# Side-chain replacements in a minibinder against a ferric uptake regulator

The target is a ferric uptake regulator of the Fur family.

Target sequence: MANYKTEQRKQLVAFLQENPDKQFSAKQIADCLSDSSVSLSAVYRNLTYLQDKGRINRFTKEGSREFFYQYIHLDDCRNCIHMNCIKCGETVHMNAGIADRMLDDILRIDGFQIKKEKSVIYGICKNCI

Starting binder sequence: QSFDEFIRLFEAGYSDEELREALRQMDVDEEDRELMEVLIEYMSPDLSDEELDRLQARLDRKIEEYEARKAAQQ

Modelled complex:
């Protein structure tokens, strides 16, 4: 029998991959997965795991106290640095040229190699300033 | 609701120690405190599958009880 944790995580990932341009709260994910026996507790735990592994992004939205999650879409911008607005929850990709220069400078000056695929920068977007 | 606010701290990335300190400072009844303590324990790293199953069942039950208490207040 497949590992219980593995099966629940696989169902969560499949759901997010099938909805890559949408953002969901943990409760919304649990509602959508209720017929698959994935409890809200399991959703919280697996979202934490997936976020730690850089496979999903966490957002906030103005007017809501909840966090929202979105699958990291890597097809068109592999190893892109993501920037998330803490006010509206939108995620955008950092300009590749800017990212390359910033990472090169940090490596050259501080000797620290930033992993793009595990990096999200939180800030306030132009529309929310 | 105190649990909804607490789970948000967890989702924001607070560490075990930060969550326990936040809980110590919260003015909550024993049932809500127990719920939050089970949440912290359930989210610990390196749980065995057996421990995970036990804690998930306990946490699901306590969340269900919490929602029932909240609904009764409305």
């Amino acid at each position: 029998m497949a590992n219980y944790k593995t099966e629940q995580r696989k169902q969560l990932v499949a759901f997010l991959q099938e909805n890559p341009d949408k953002q969901f709260s943990a409760k919304q994910i649990a509602d959508c997965l209720s017929d698959s026996s994935v409890s809200l507790s399991a959703v919280y735990r697996n979202l934490t795991y997936l976020q730690d592994k850089g496979r999903i992004n966490r957002f906030t939205k103005e007017g809501s106290r909840e966090f929202f999650y979105q699958y990291i879409h890597l097809d068109d911008c592999r190893n892109c640095i993501h920037m998330n607005c803490i006010k509206c929850g939108e995620t955008v990709h950092m300009n590749a040229g800017i990212a390359d220069r910033m990472l090169d400078d940090i490596l050259r000056i501080d000797g620290f190699q930033i992993k793009k695929e595990k990096s999200v920068i939180y800030g306030i977007c132009k529309n929310c300033i | 609701q105190s649990f909804d606010e607490f789970i948000r701290l967890f989702e924001a990335g607070y560490s075990d120690e930060e969550l326990r300190e936040a809980l110590r400072q919260m003015d909550v009844d024993e049932e809500d405190r127990e719920l939050m303590e089970v949440l912290i324990e359930y989210m610990s790293p390196d749980l065995s599958d057996e421990e995970l199953d036990r804690l998930q069942a306990r946490l699901d039950r306590k969340i269900e009880e919490y929602e029932a208490r909240k609904a009764a207040q409305q």

All structures and outcomes described here are computed predictions, assessed at the binding interface, and none is measured.

## Helices 1 and 4

The variant D53A/D60E, with both replacements in binder helix 4, is a poorer predicted binder than the starting design. Originally, D53 rests against target Y4, and D60 forms hydrogen bonds with target S39 and S41. Alanine removes most of the first side chain, while glutamate extends the second by a methylene group. The variant cannot be placed reliably on the target, and this comparison does not separate the two effects. The starting sequence remains the working design.

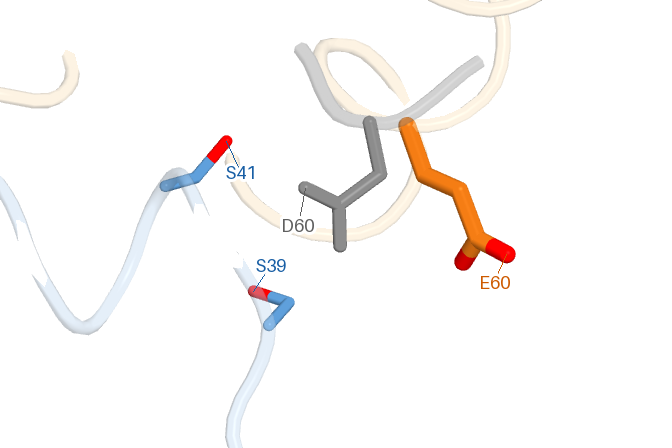
D60E laid onto the earlier design's pose, with the old side chain in gray, the new one in orange and target S39 and S41 in blue. Throughout, dashed lines are the polar contacts of just the one model drawn; a bond that most other predictions lack is treated as absent in the text.

E11M, in helix 1, leaves predicted binding essentially unchanged. Binder E11 lies against target Y44 and F67, with a side-chain hydrogen bond to target Y69 and a backbone hydrogen bond to target R58. Methionine keeps the aromatic contacts and the backbone bond, gives up the bond to Y69 and reaches target L47. The added nonpolar contact may roughly offset the lost polar one. The variant is not carried forward.

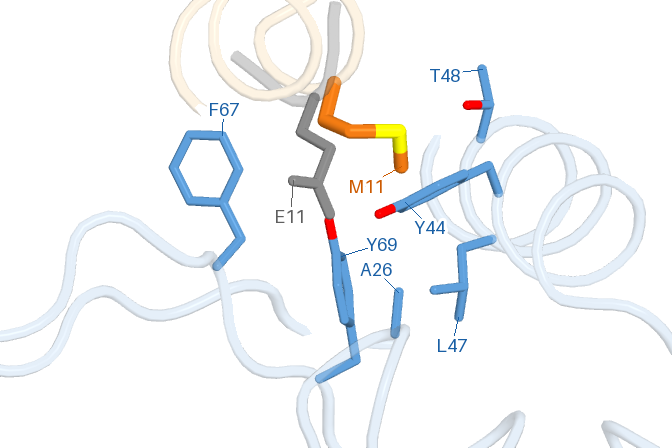
E11M among target A26, Y44, L47, T48, F67 and Y69.

With Q56E in helix 4, predicted binding is also about level with that of the working design. The glutamine's hydrogen bond to target Y4 gives way to a salt bridge with target K5 and a hydrogen bond to target S39. A carboxylate suits the lysine and serine, but the exchange of partners brings no clear advantage here, and the working design stays as it is.

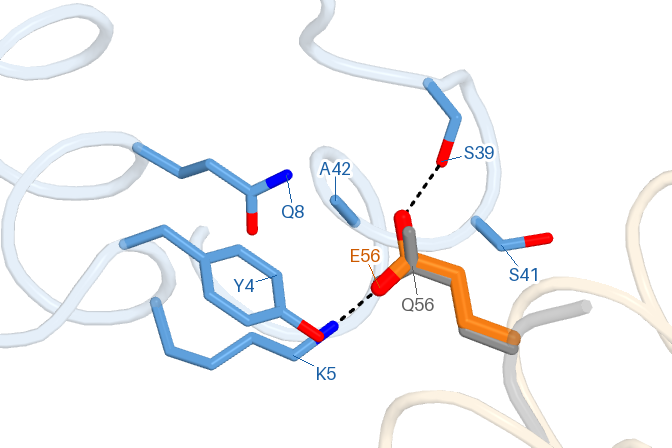
Q56E with nearby target residues, including Y4, K5, Q8 and S39.

F10A/L59M is a much poorer predicted binder. In the working design, F10 of helix 1 covers target Y44 and T48, and L59 of helix 4 sits against target S41. Alanine removes the aromatic ring, and methionine puts a more flexible chain in place of a branched one. Either could loosen the packing, but no dependable binding arrangement emerges to distinguish them.

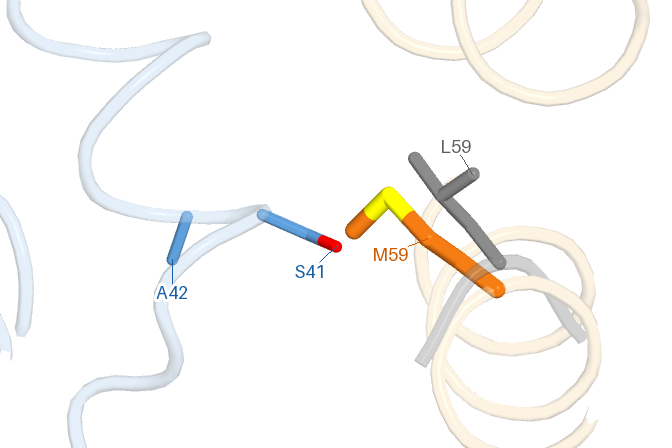
L59M superimposed on the earlier design's pose, beside target S41 and A42.

## Helices 3 and 4 around target S41 and R45

Y42W, in helix 3, gives a far poorer predicted binder. Binder Y42 fits against target S41 and R45, and its backbone forms a hydrogen bond with that arginine. With tryptophan, the binder's position on the target becomes uncertain. Aromatic character alone appears insufficient, perhaps because the larger indole does not fit the space or lacks the tyrosine hydroxyl.

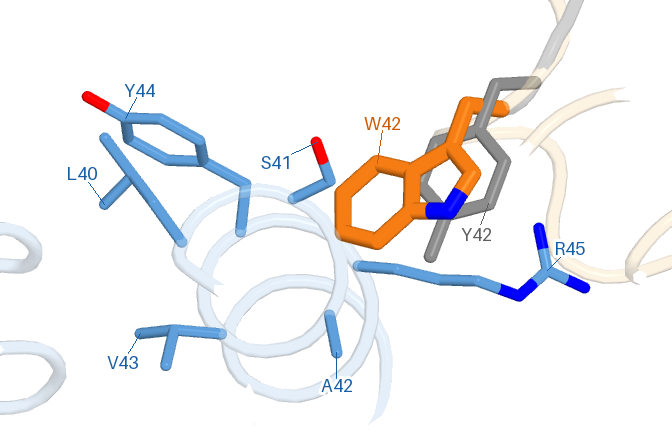
Y42W laid onto the earlier design's pose, alongside target residues L40 through R45.

On its own, D60E in helix 4 makes a poorer predicted binder. The aspartate bonds to target S39 and S41, whereas the glutamate variant has no well-defined placement. Because the charge is unchanged, the likely issue is reach: the shorter side chain may hold its carboxylate at a better distance from the serines. This replacement could account for the decline with D53A/D60E, although the effect of D53A remains unknown.

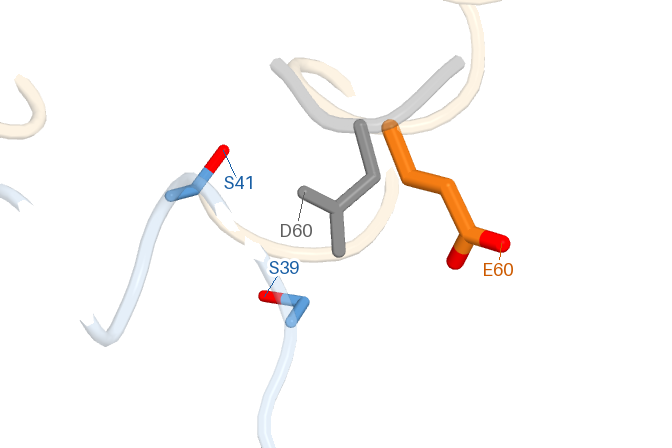
D60E overlaid on the earlier design's pose, next to target S39 and S41.

Predicted binding is much poorer with Y42E. This replacement exchanges the helix 3 ring that meets target S41 and R45 for a smaller, charged group. Glutamate could in principle pair with the arginine, but the prediction yields no trustworthy complex. Together with Y42W, the result suggests that this site depends on the particular shape and chemistry of tyrosine.

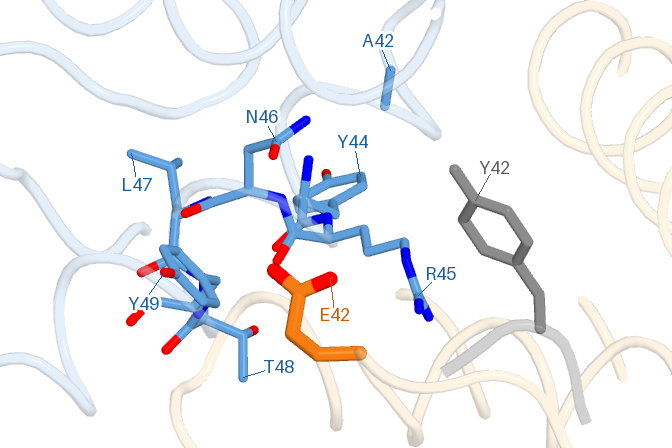
Y42E laid onto the earlier design's pose, with target residues including A42, Y44, R45 and T48.

The helix 4 variant L52D is a poorer predicted binder. Binder L52 contacts target K5 and R45, both of which carry their positive charge at the end of a hydrocarbon chain. Leucine probably packs along those chains, which a short, polar aspartate would do poorly despite its complementary charge. The new contacts are too uncertain to confirm this.

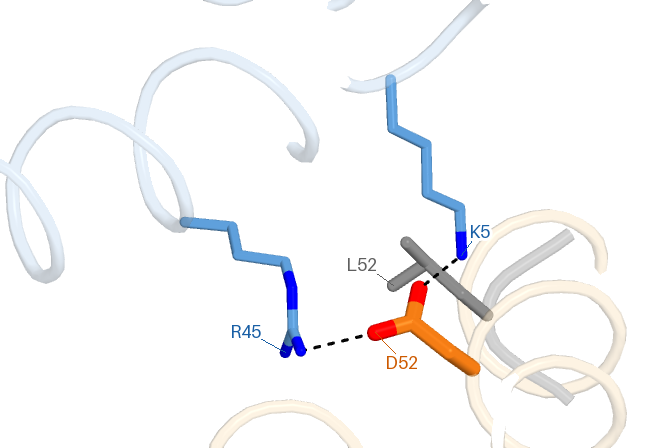
L52D beside target K5 and R45.

## Positions near target R58 and Y4

Combining G13Y, in the loop after helix 1, with Q56F in helix 4 produces a far poorer predicted binder. Binder G13 only grazes target R58, while Q56 bonds to target Y4. Tyrosine may restrict a turn that glycine permits, and phenylalanine brings a bulky nonpolar ring into polar surroundings. The variant does not settle into a credible orientation, and neither replacement can be singled out.

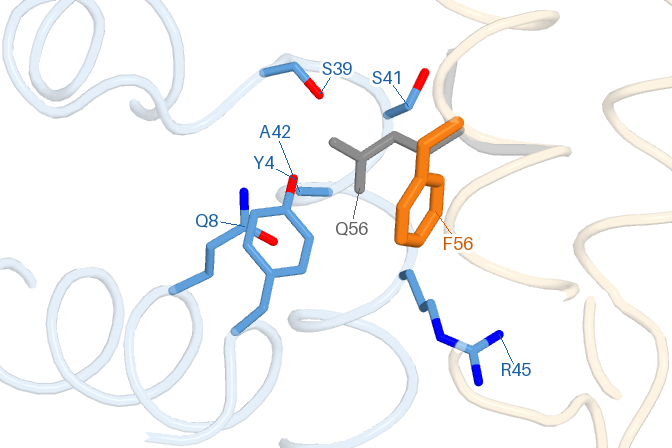
Q56F superimposed on the earlier design's pose, near target Y4, Q8, S39, S41, A42 and R45.

E11M/Q56E is a better predicted binder and becomes the working design. Binder M11 retains the packing against target Y44 and F67 and the backbone bond to target R58, while losing the bond to target Y69. Binder E56 leaves target Y4 for a salt bridge with target K5 and a hydrogen bond to target S39. Nearby, binder D60 gains a hydrogen bond to the backbone of target S41. Neither replacement helps alone, so the pair may shift the seating of helices 1 and 4 in a way that requires both.

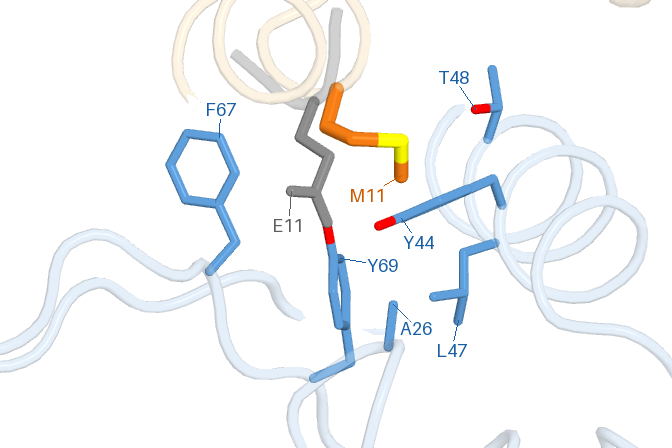
E11M with surrounding target residues, including Y44, L47, F67 and Y69.

## The periphery of the interface

D4N/E5R, near the start of helix 1, is a much poorer predicted binder than the new working design. Binder D4 makes only marginal contact with target K27 in that design, but E5 forms a salt bridge with target R65. The replacements neutralize one acid and reverse the charge of the other. Repulsion from R65 is a plausible cause, although the variant's placement is unresolved and neither change is tested alone.

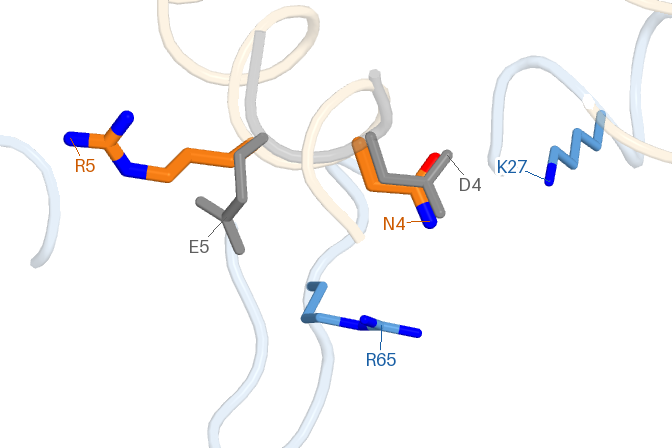
D4N and E5R with target K27 and R65.

S44R, in the loop between helices 3 and 4, yields a poorer predicted binder. Both serine and arginine merely brush target R45. Elsewhere, binder K70 is no longer close to the like-charged target K27, a change that would ordinarily be favorable. Added positive charge near R45 might carry a cost, but the contacts do not explain the decline.

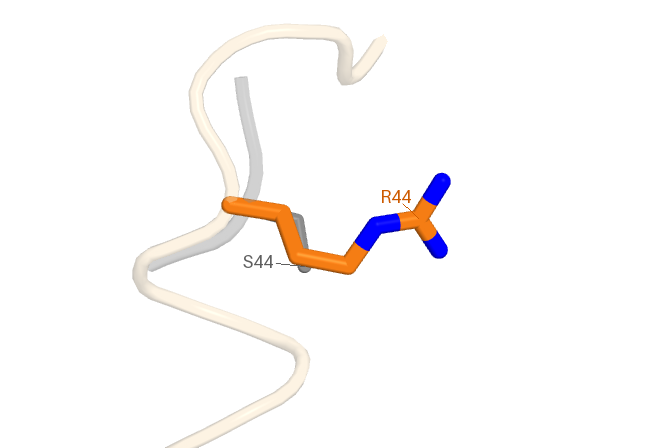
S44R, with no target residue close enough to be drawn.

The helix 2 replacement D16L gives a far better predicted binder and joins E11M/Q56E in the working design. Neither aspartate nor leucine maintains contact with the target, yet binder M11 gains packing against target T48. Leucine favors helices more than aspartate does and may steady the binder's fold or adjust the position of helix 1. Such an indirect effect is an inference, since the contacts alone hardly account for so large a gain.

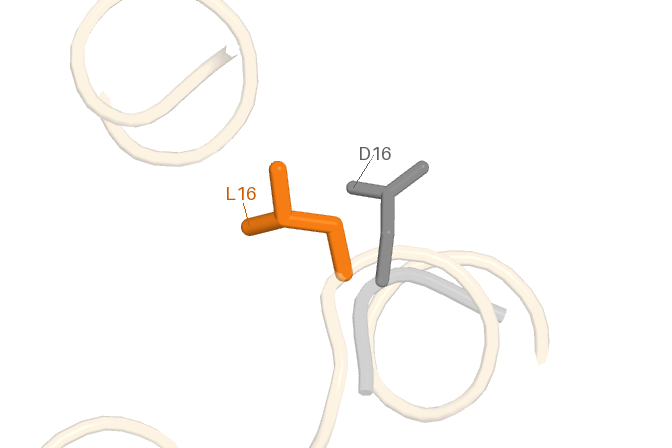
D16L, shown without target residues because none lies near enough.

## Around target Y44, T48 and K27

I7M, in helix 1, is a poorer predicted binder than this updated working design. Both side chains lie against target Y44, so no lost partner explains the difference. The branched, more rigid isoleucine may present a better-defined surface to the ring than the flexible methionine does.

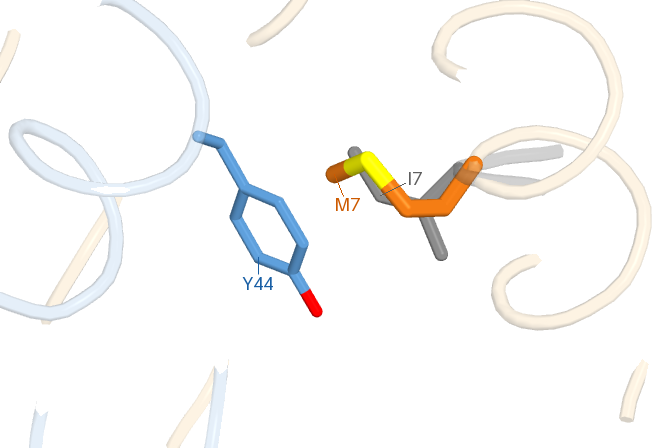
I7M next to target Y44.

Predicted binding is far poorer for F10H/E67W. In helix 1, the packing of F10 against target T48 becomes a histidine hydrogen bond to the same residue. In helix 4, the salt bridge from E67 to target K27 disappears, and tryptophan finds no lasting partner. Binder M11 also loses target T48, binder L52 loses target K5, and binder K70 moves away from target K27. The lost packing and charge pairing probably outweigh the new bond and any relief of repulsion, but the share due to each replacement is unknown.

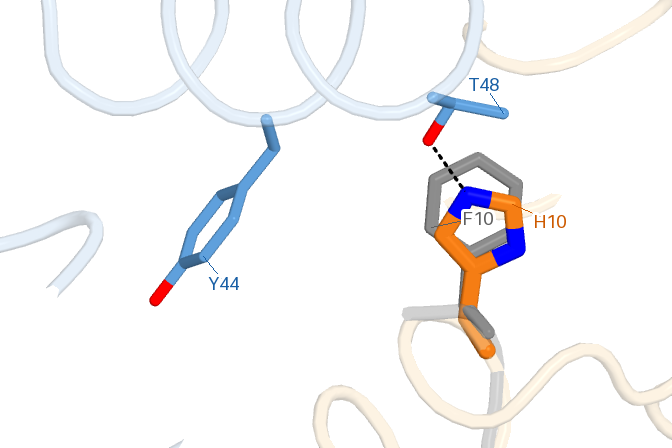
F10H with target Y44 and T48.

M43Y, in helix 3, also makes a much poorer predicted binder. Binder M43 nestles against target Y44 and R45, whereas the tyrosine variant cannot be positioned with confidence. A flexible, unbranched chain may follow this surface in a way that a broad, rigid ring cannot.

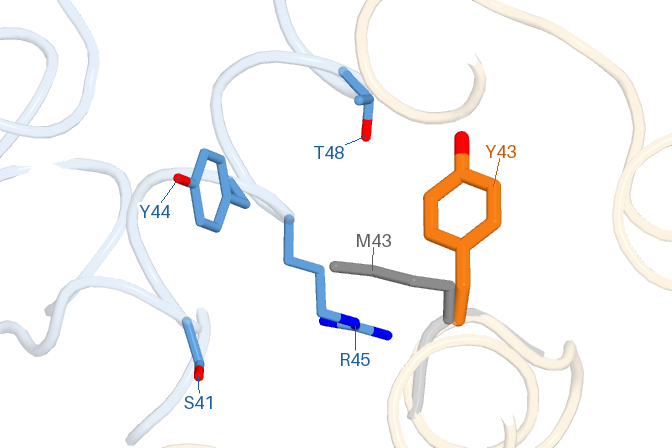
M43Y overlaid on the earlier design's pose, with target S41, Y44, R45 and T48.

## Helix 4 and the target's N terminus

D53M/E56D is a far poorer predicted binder. In the working design, binder D53 and E56 both form salt bridges with target K5. D53 also rests on target Y4, and E56 bonds to target Q8 and S39. In the variant, M53 contacts target M1 and Y4, and D56 bonds to target Y4, Q8 and S39, but neither pairs with K5.

The changes extend to other positions. Binder Y42 gains a hydrogen bond to the backbone of target A42, and binder D49 gains bonds to the backbone of target N3 and Y4. Meanwhile, binder M11 loses target T48, and binder D60 loses its bonds to target S39 and the S41 backbone. Removing one acid and shortening the other may release K5 and reseat the binder less favorably, although the two effects cannot be separated. Neither replacement is kept.

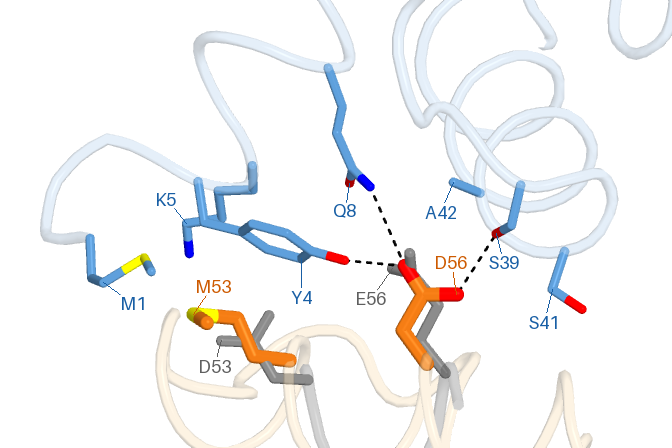
D53M and E56D among target M1, Y4, K5, Q8, S39, S41 and A42.

## The interface as a whole

The best design in the series carries E11M/D16L/Q56E. It is a far better predicted binder than the starting design, and its interface is modelled with confidence.

Final binder sequence: QSFDEFIRLFMAGYSLEELREALRQMDVDEEDRELMEVLIEYMSPDLSDEELDRLEARLDRKIEEYEARKAAQQ

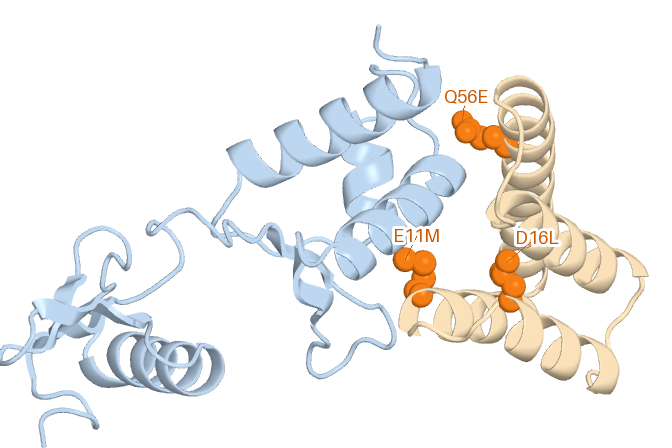
The whole final complex, with the target in pale blue, the binder in pale orange and the side chains that differ from the start as orange spheres.

The predictions favor closely fitted, largely nonpolar side chains over the target helix that bears S41, Y44, R45 and T48, and over the nearby target F67. Binder helix 1 supplies a branched I7, an aromatic F10, a flexible M11 and a small A12, with backbone hydrogen bonds from the last two to target R58. Helix 3 supplies the Y42 ring and the pliable M43, and helix 4 adds L52 and L59. Away from the interface, leucine is strongly preferred to aspartate at binder position 16.

Beside this packed region, the predictions favor acids of suitable length along helix 4. Binder D53 and E56 pair with target K5, the short D60 bonds to target S39 and S41, and E67 pairs with target K27. The advantage of E56 appears only together with M11.

The predictions disfavor larger rings at binder positions 42 and 43, methionine at 7 and a longer acid at 60. They also disfavor acids at 42 and 52, even though both positions face basic target residues. Paired replacements suggest, less directly, avoiding the loss of F10, aromatic rings at 13 and 56, and the removal or reversal of negative charge opposite target K5, K27 and R65.